The target was the Activator of Hsp90 ATPase homologue 1/2-like C-terminal domain-containing protein from Bacillales. Its binding site combined a helical surface with neighbouring strands and loops, and the binder was an 80-residue helical minibinder. All structures and binding effects described here were computed, not measured.

Target sequence: MAHLSLEFQFESSIEKVWHALTNSDMLAKWVMENDFKPIVGHKCQFRNEQINLVVNCEVLVVEEPYKLSYTWVGGPINTVVTWTLKQEGDITYLHLEQTGFEQEDYAFKGAKYGWTDKVNELKKALEEV

Starting binder sequence: QLTRDEIISALNYAVYYIDYLLNEHHDPDDPKYKELQELHKELKKFLENAKDITTEELLEMLEKAEDFLEPFEDFDEDFQ

Predicted starting complex, target first:
């Protein structure tokens, strides 16, 4: 079993980053169109119709503003995404953990690059606000 | 057997990985760089036109991509 771990830093407040992780309109800007709600047990989808991608999710943990976790199921992966936040001074630290990969193949590496690219878009979105 | 949706999702992950490889490749005259670019274009076309492509054709494209990418997976290790 392989797990993905990525760390990011923001000059935005923990509350702004939490909002970006949990608000459907914000998630649509940096992740994908969705019907996400930060409610334990909520089932939802992230979709990109241009490339026919659908990801199925169920919310597992909501500990505002520190921890958010949900399943992330689509194609070769049946995984759990966990975001954790920590604010120290003016810096918000965001940690992504994605578990349930069977091996470090193209799907694991694709997820790693995909999330890195998506978080870069999040940084841009927070800069524009 | 993979479903149609599973094949499409896997192809999208392959595209993400190829994007990474293309960003890391420094020699556009390298034949492998050109092969990555051509595979990238082909995969994106398949995904954009998936409604007009049979599941069997999508699976054949996925198998092609997996075979091509396998050597890169072995040599693209980094700190985890």
């Amino acid at each position: 079993m392989a797990h993905l771990s990525l760390e990011f830093q923001f000059e935005s407040s923990i509350e702004k980053v939490w909002h970006a992780l949990t608000n459907s309109d914000m998630l649509a800007k940096w992740v994908m169109e969705n019907d996400f709600k930060p409610i334990v047990g909520h089932k939802c989808q992230f979709r990109n119709e241009q490339i026919n991608l659908v990801v199925n999710c169920e919310v597992l943990v909501v500990e505002e503003p520190y921890k958010l976790s949900y399943t992330w199921v689509g194609g070769p992966i049946n995984t759990v995404v966990t975001w954790t936040l920590k604010q120290e001074g003016d810096i918000t630290y965001l940690h992504l953990e994605q578990t349930g990969f069977e091996q470090e193949d193209y799907a694991f590496k694709g997820a790693k690059y995909g999330w890195t690219d998506k978080v870069n878009e999040l940084k841009k979105a927070l800069e524009e606000v | 057997q993979l479903t149609r949706d599973e094949i499409i999702s896997a192809l999208n992950y392959a595209v993400y990985y190829i994007d990474y490889l293309l960003n890391e490749h420094h020699d556009p005259d390298d034949p492998k760089y050109k092969e990555l670019q051509e595979l990238h274009k082909e995969l994106k076309k398949f995904l954009e036109n998936a409604k007009d492509i049979t599941t069997e054709e999508l699976l054949e494209m996925l198998e092609k991509a997996e075979d091509f990418l396998e050597p890169f997976e072995d040599f693209d290790e980094d700190f985890q």

On the target, the helical surface offered Y106, K109 and Y113 around the small residues A107, G110 and A111. The rest of the site came mainly from target W72, G74 to I77, and Q50 to L53. Binder helix 1 made most of the contacts, while helix 2 reached target I51 and helix 3 met target D105, Y106 and K109. Below, residues belong to the binder unless marked as the target's.

## Mutant 1: E48D, E66M, E77K

Together, E48D, E66M and E77K likely made the binder looser than the starting design, the initial running best. E66 in helix 3 had packed against and hydrogen-bonded to target Y106, while E48 and E77 had only grazed target Q50 and K109, respectively. The mutant could not be placed reliably, so the cause remained unresolved.

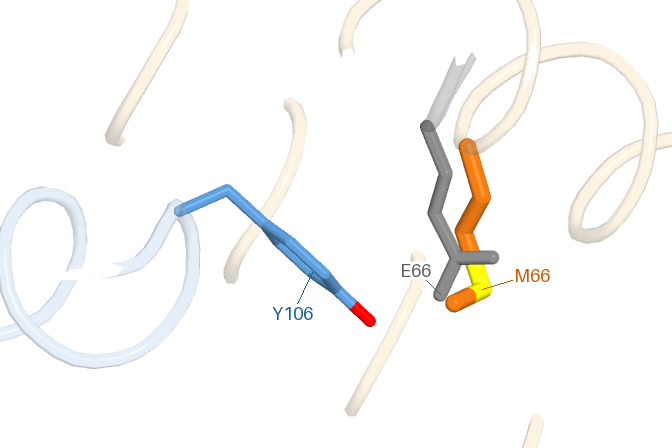
E66M beside target Y106, with the old side chain in gray, the new one in orange and the target in blue. Dashes in these pictures mark polar contacts in a single prediction; the description keeps to bonds found in a majority of the models.

## Mutant 2: A10V

Binding was evaluated for A10V, which was predicted to hurt it. A10 in helix 1 had rested against target P76 and Y106. No dependable complex emerged with valine, suggesting that the space by these rings was too tight for a branched side chain.

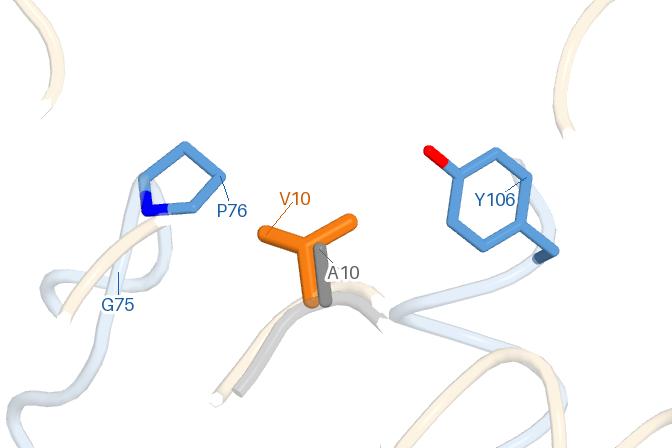
A10V with target G75, P76 and Y106.

## Mutant 3: L69A

For L69A, the computed consequence was weaker binding. L69 in helix 3 had only brushed target Y106, and the mutant's placement was uncertain, so contacts did not explain the loss. The leucine may have supported the binder's own fold.

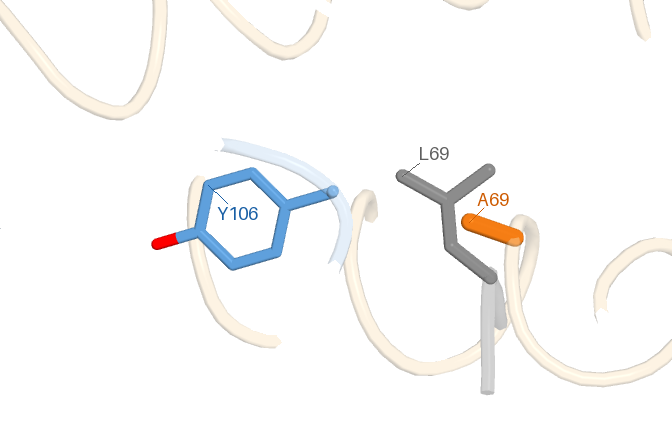
L69A near target Y106.

## Mutant 4: I8V, Y20H, E48Y

I8V, Y20H and E48Y likely made a tighter binder, which became the running best. In helix 1, H20 kept the tyrosine's packing against target Y113 and added a hydrogen bond to it, as a polar ring can. The shorter V8 traded packing on target N52 for light contact with target I51, N52 and L53, while Y48 in helix 2 skimmed target Q50 and I51. No edit could be credited alone.

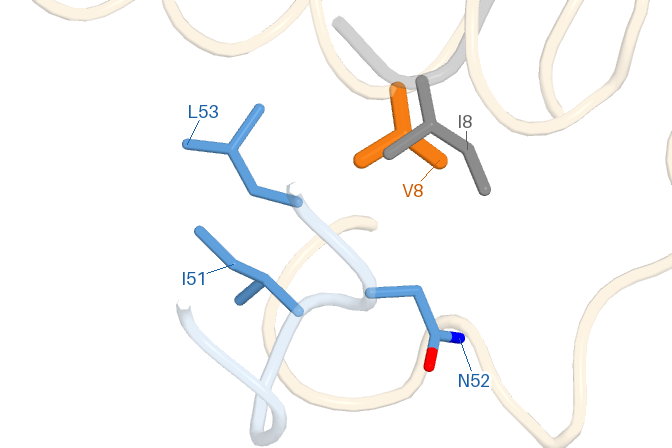
I8V with target I51, N52 and L53.

## Mutant 5: A10V, E73M, F75H

Evaluated together, A10V, E73M and F75H greatly hurt predicted binding. E73 in helix 3 had lain against target D105 and Y106 and hydrogen-bonded to the latter's backbone, a role poorly suited to methionine. F75 had scarcely reached target K109. No reliable complex was obtained, and A10V, already unfavorable alone, may have contributed.

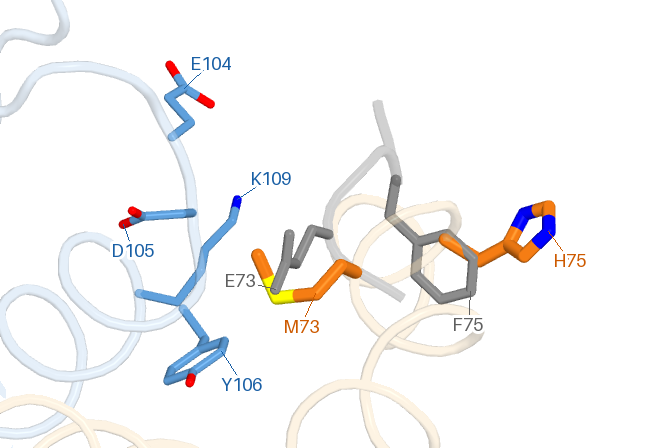
E73M and F75H with target E104, D105, Y106 and K109.

## Mutant 6: S9E, Y17V, E77V

With S9E, Y17V and E77V, modelled binding worsened sharply. S9 had hydrogen-bonded to the backbone of target G74, Y17 had spanned target Y106, K109 and Y113, and E77 had lacked a stable contact. The mutant's position was unresolved, but valine plausibly lacked the ring's reach, and a charged glutamate may have fitted poorly beside target G74.

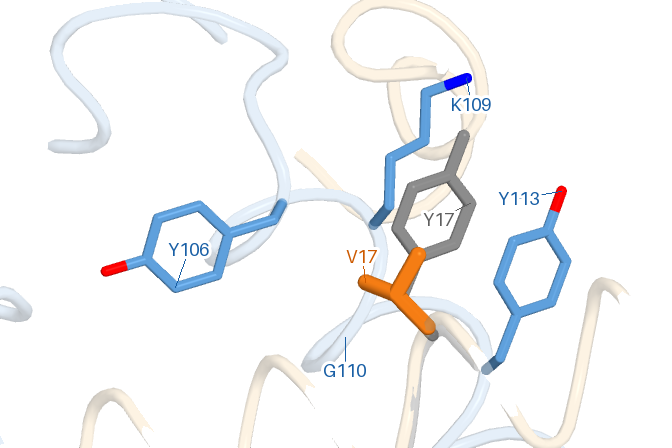
Y17V, overlaid on the earlier design's pose, with target Y106, K109, G110 and Y113.

## Mutant 7: Y16N, E63D

Y16N and E63D likely left the binder neither tighter nor looser, and were not kept. N16 in helix 1 still touched target G110 but lost the tyrosine's contact with target G114 and its hydrogen bond to target K118. Position 63 made no lasting contact either way, so those tyrosine interactions appeared dispensable.

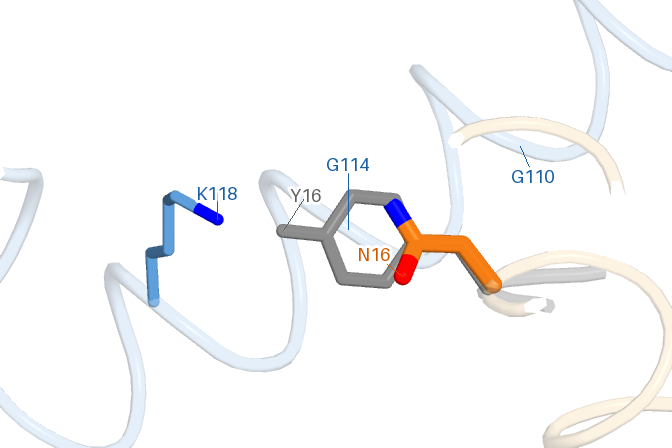
Y16N with target G110, G114 and K118.

## Mutant 8: Y13A, E77Q

Binding was computed for Y13A with E77Q, and the pair weakened it. Y13 in helix 1 had hydrogen-bonded to target W72 and covered target I77, Y106, A107, G110 and A111. Alanine reached only target Y106, and the binder shifted, losing contacts at S9, A10 and A14. Since position 77 did not steadily engage the target, the missing ring was the likelier cause.

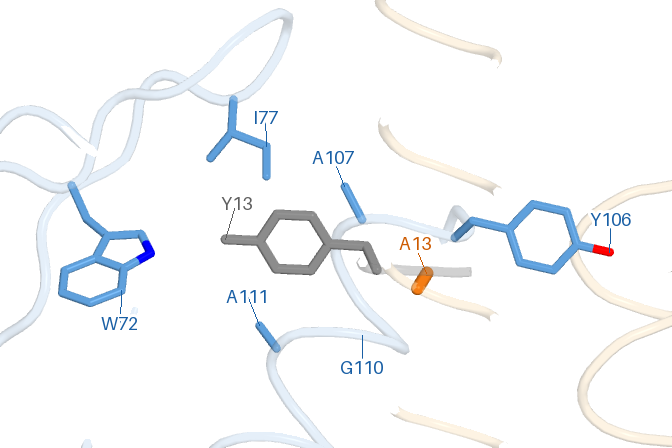
Y13A with target W72, I77, Y106, A107, G110 and A111.

## Mutant 9: N12P, H20M, E73Q

The predicted consequence of N12P, H20M and E73Q was poorer binding. M20 stayed against target Y113 without a hydrogen bond. Q73 lost its hold on target Y106, although its backbone bonded to target K109. P12 packed against target I51, but proline lacks a backbone NH and may have distorted helix 1. Gains elsewhere, including a bond from N23 to target Y113, apparently did not compensate.

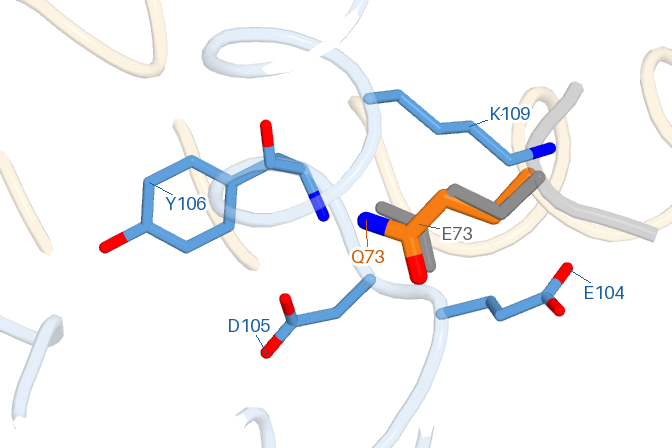
E73Q with target E104, D105, Y106 and K109.

## Mutant 10: L47V

L47V likely tightened binding relative to the running best, and was carried forward. V47 in helix 2 still packed against target I51, and its backbone now hydrogen-bonded to target N52. V8 also settled against target N52, and N12 bonded to the backbone of target I51. The shorter side chain probably let this target segment sit closer, outweighing the hydrogen bonds lost from Y16 to target K118 and from H20 to target Y113.

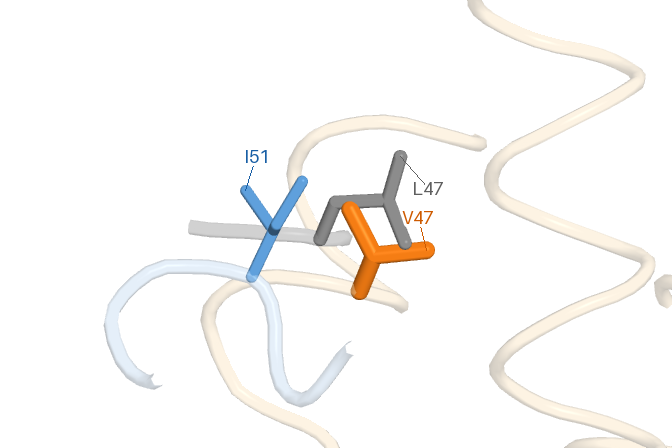
L47V beside target I51.

## Mutant 11: H20T, A50L

On evaluation, H20T and A50L severely hurt predicted binding. H20 had leaned on target Y113, and A50 in helix 2 on target N52. No trustworthy arrangement was found for the mutant. Threonine may have been too short to reach its partner, or leucine too bulky for the close approach of helix 2.

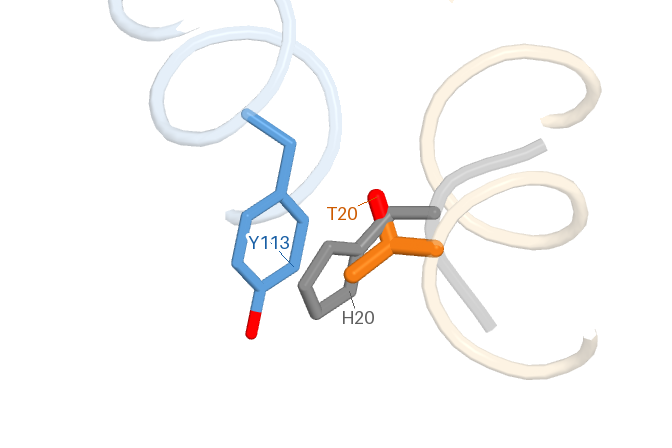
H20T beside target Y113.

## Mutant 12: S9V, E66V

For S9V with E66V, computed binding improved greatly, and this mutant became the running best. S9 had by then made only glancing contacts, whereas V9 packed against target L53 and G74. V66 kept contact with target Y106 without the glutamate's hydrogen bond. Elsewhere, K51 gained packing on target N52 and Y13 lost it on target Y106. Both edits put nonpolar side chains against largely nonpolar surface, a plausible benefit, though their contributions were not separated.

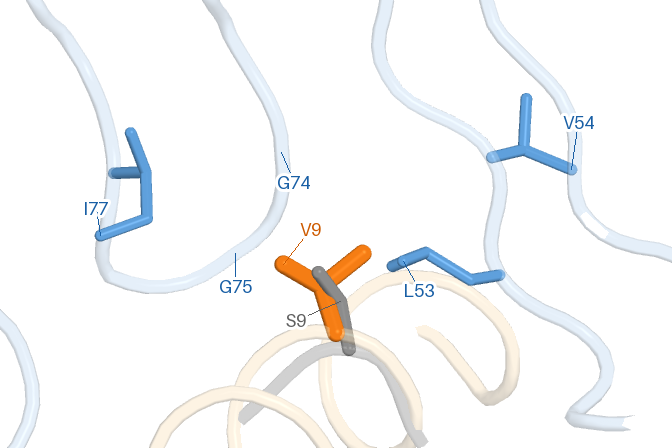
S9V with target L53, V54, G74, G75 and I77.

## Mutant 13: Y13L, V47L, D74A

Y13L, V47L and D74A likely made the binder looser. L13 still covered target A107, G110 and A111 but could not hydrogen-bond to target W72. With leucine back at 47, its backbone bond to target N52 disappeared, as did the bond from N12 to target I51. Position 74 had no steady partner, so the other edits were the likelier causes.

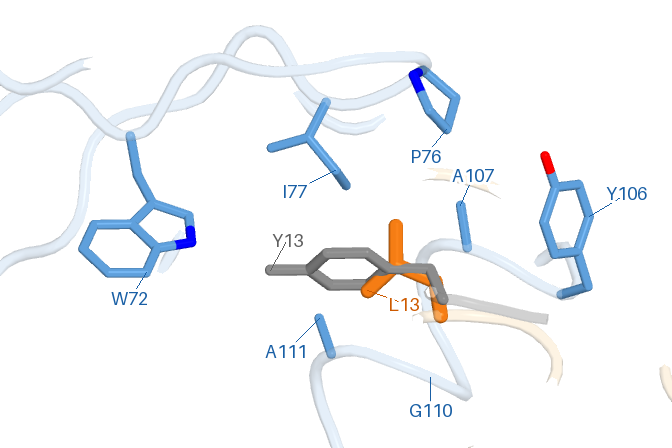
Y13L with target W72, P76, I77, Y106, A107, G110 and A111.

## Mutant 14: K51R

Binding was modelled for K51R, which neither helped nor hurt it and was not kept. In helix 2, arginine replaced the lysine's packing against target N52 with a hydrogen bond, apparently an even exchange between long, basic side chains.

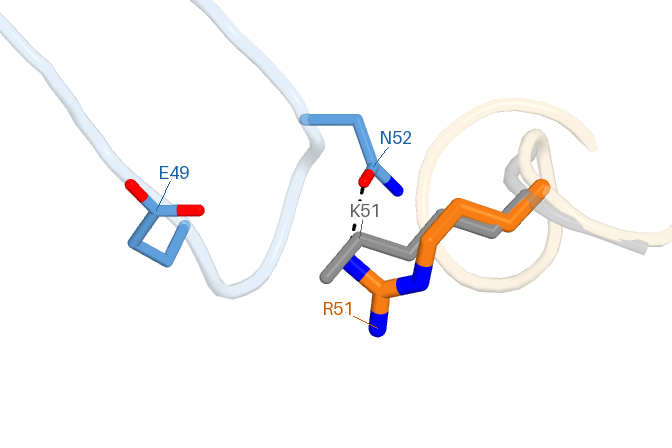
K51R with target E49 and N52.

## Mutant 15: Y13L

With Y13L alone, predicted binding worsened greatly. Leucine picked up target P76 and Y106 but lost target I77 and the hydrogen bond to target W72. Added contacts at V9 and Y16 did not make up the difference, suggesting that the site favored tyrosine's flat ring and hydroxyl over aliphatic bulk. The contacts did not explain why the loss exceeded that of mutant 13.

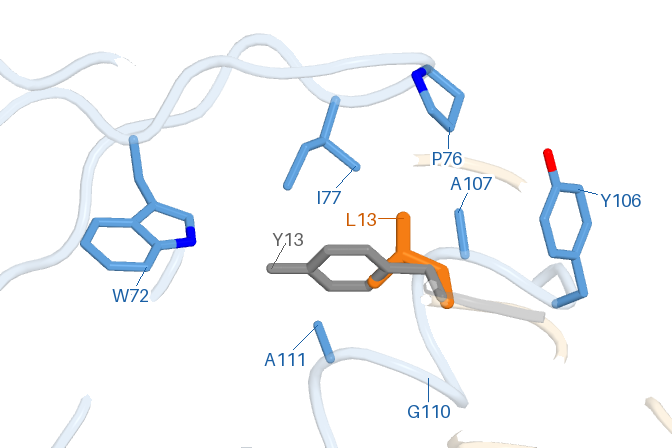
Y13L among target W72, P76, I77, Y106, A107, G110 and A111.

## Mutant 16: V8S, A50Q, D76Q

V8S, A50Q and D76Q likely produced a far looser binder. S8 and Q50 both hydrogen-bonded to target N52, and Q50 also to the backbone of target I51, but V47 and K51 lost their contacts with target N52. In helix 3, neutral Q76 gave up the salt bridge to target K109. The new polar bonds, which compete with water, probably could not offset these losses.

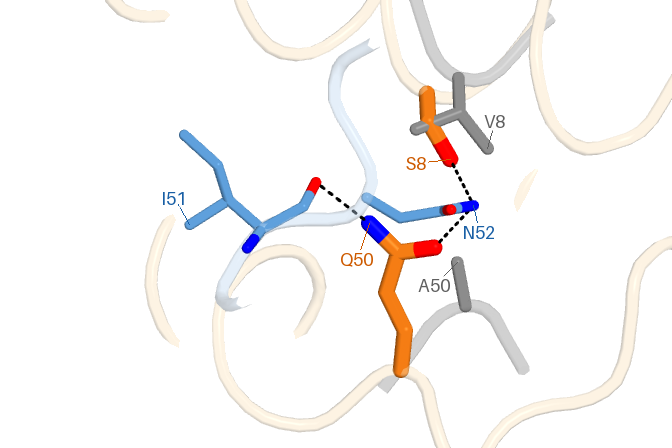
V8S and A50Q with target I51 and N52.

## Mutant 17: L62G, E73D

Binding was evaluated for L62G with E73D, which were predicted to hurt it badly. L62 had only grazed target Y106, whereas E73 had bonded to that residue's backbone and packed against target D105. The mutant had no reliable placement. Aspartate may have been too short for the bond, or glycine may have destabilized helix 3.

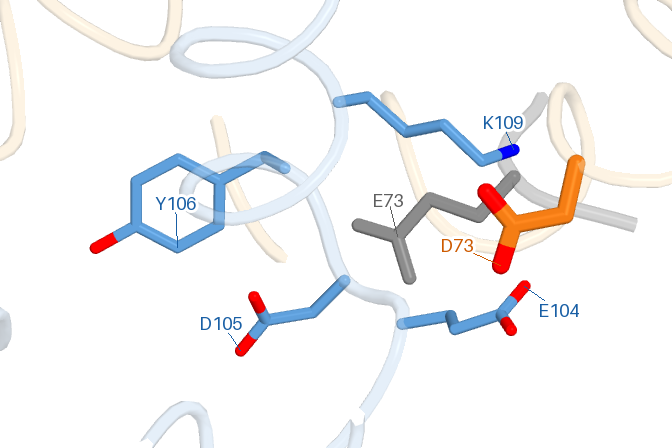
E73D with target E104, D105, Y106 and K109.

## Mutant 18: Y16L

For Y16L, computed binding held, and the running best was unchanged. Leucine kept the contact with target G110 and added target G114. As with asparagine earlier, the position appeared tolerant of different side chains.

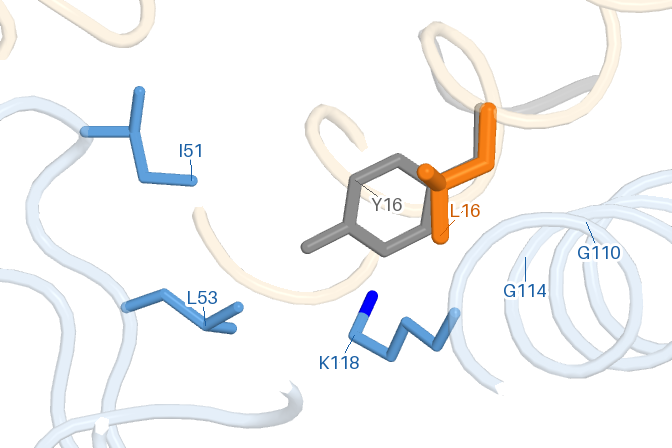
Y16L with target I51, L53, G110, G114 and K118.

## The overall best design

Mutant 12 was the overall best, carrying I8V, S9V, Y20H, L47V, E48Y and E66V. It was predicted to bind far better than the starting design, with a confidently modelled interface.

Final binder sequence: QLTRDEIVVALNYAVYYIDHLLNEHHDPDDPKYKELQELHKELKKFVYNAKDITTEELLEMLEKAVDFLEPFEDFDEDFQ

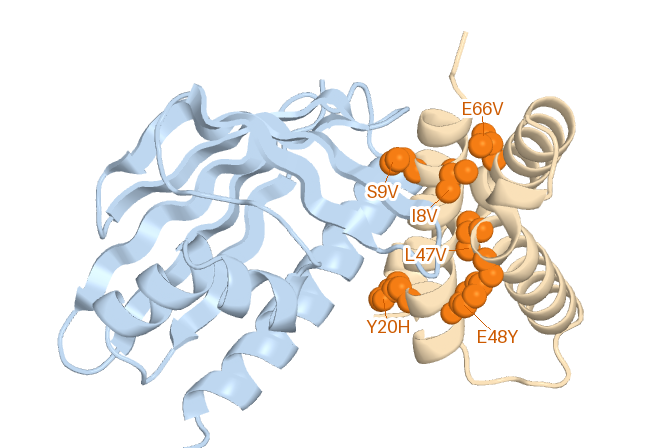
The final complex, with the target in pale blue, the binder in pale orange and side chains that differ from the start as orange spheres.

## What the predictions favored

The predictions favored an interface carried by helix 1, with tyrosine at 13 lying over target A107, G110 and A111 and bonding to target W72. Alanine was preferred to valine at 10, beside target P76 and Y106. In helix 2, valine was preferred to leucine at 47, beside target I51 and N52. Single edits supported each of these choices.

Combined edits gave less direct support for valines at 8, 9 and 66, rings at 17 and 20 against the target helix, and a small residue at 50. They also pointed to glutamate at 73 for the backbone of target Y106, and aspartate at 76 for target K109. Positions 16 and 51 tolerated the alternatives tried.

The predictions argued against replacing Y13, enlarging A10 or trimming L69. Less certainly, they disfavored proline or glycine within the helices, and trading established contacts around target N52 for extra side-chain hydrogen bonds.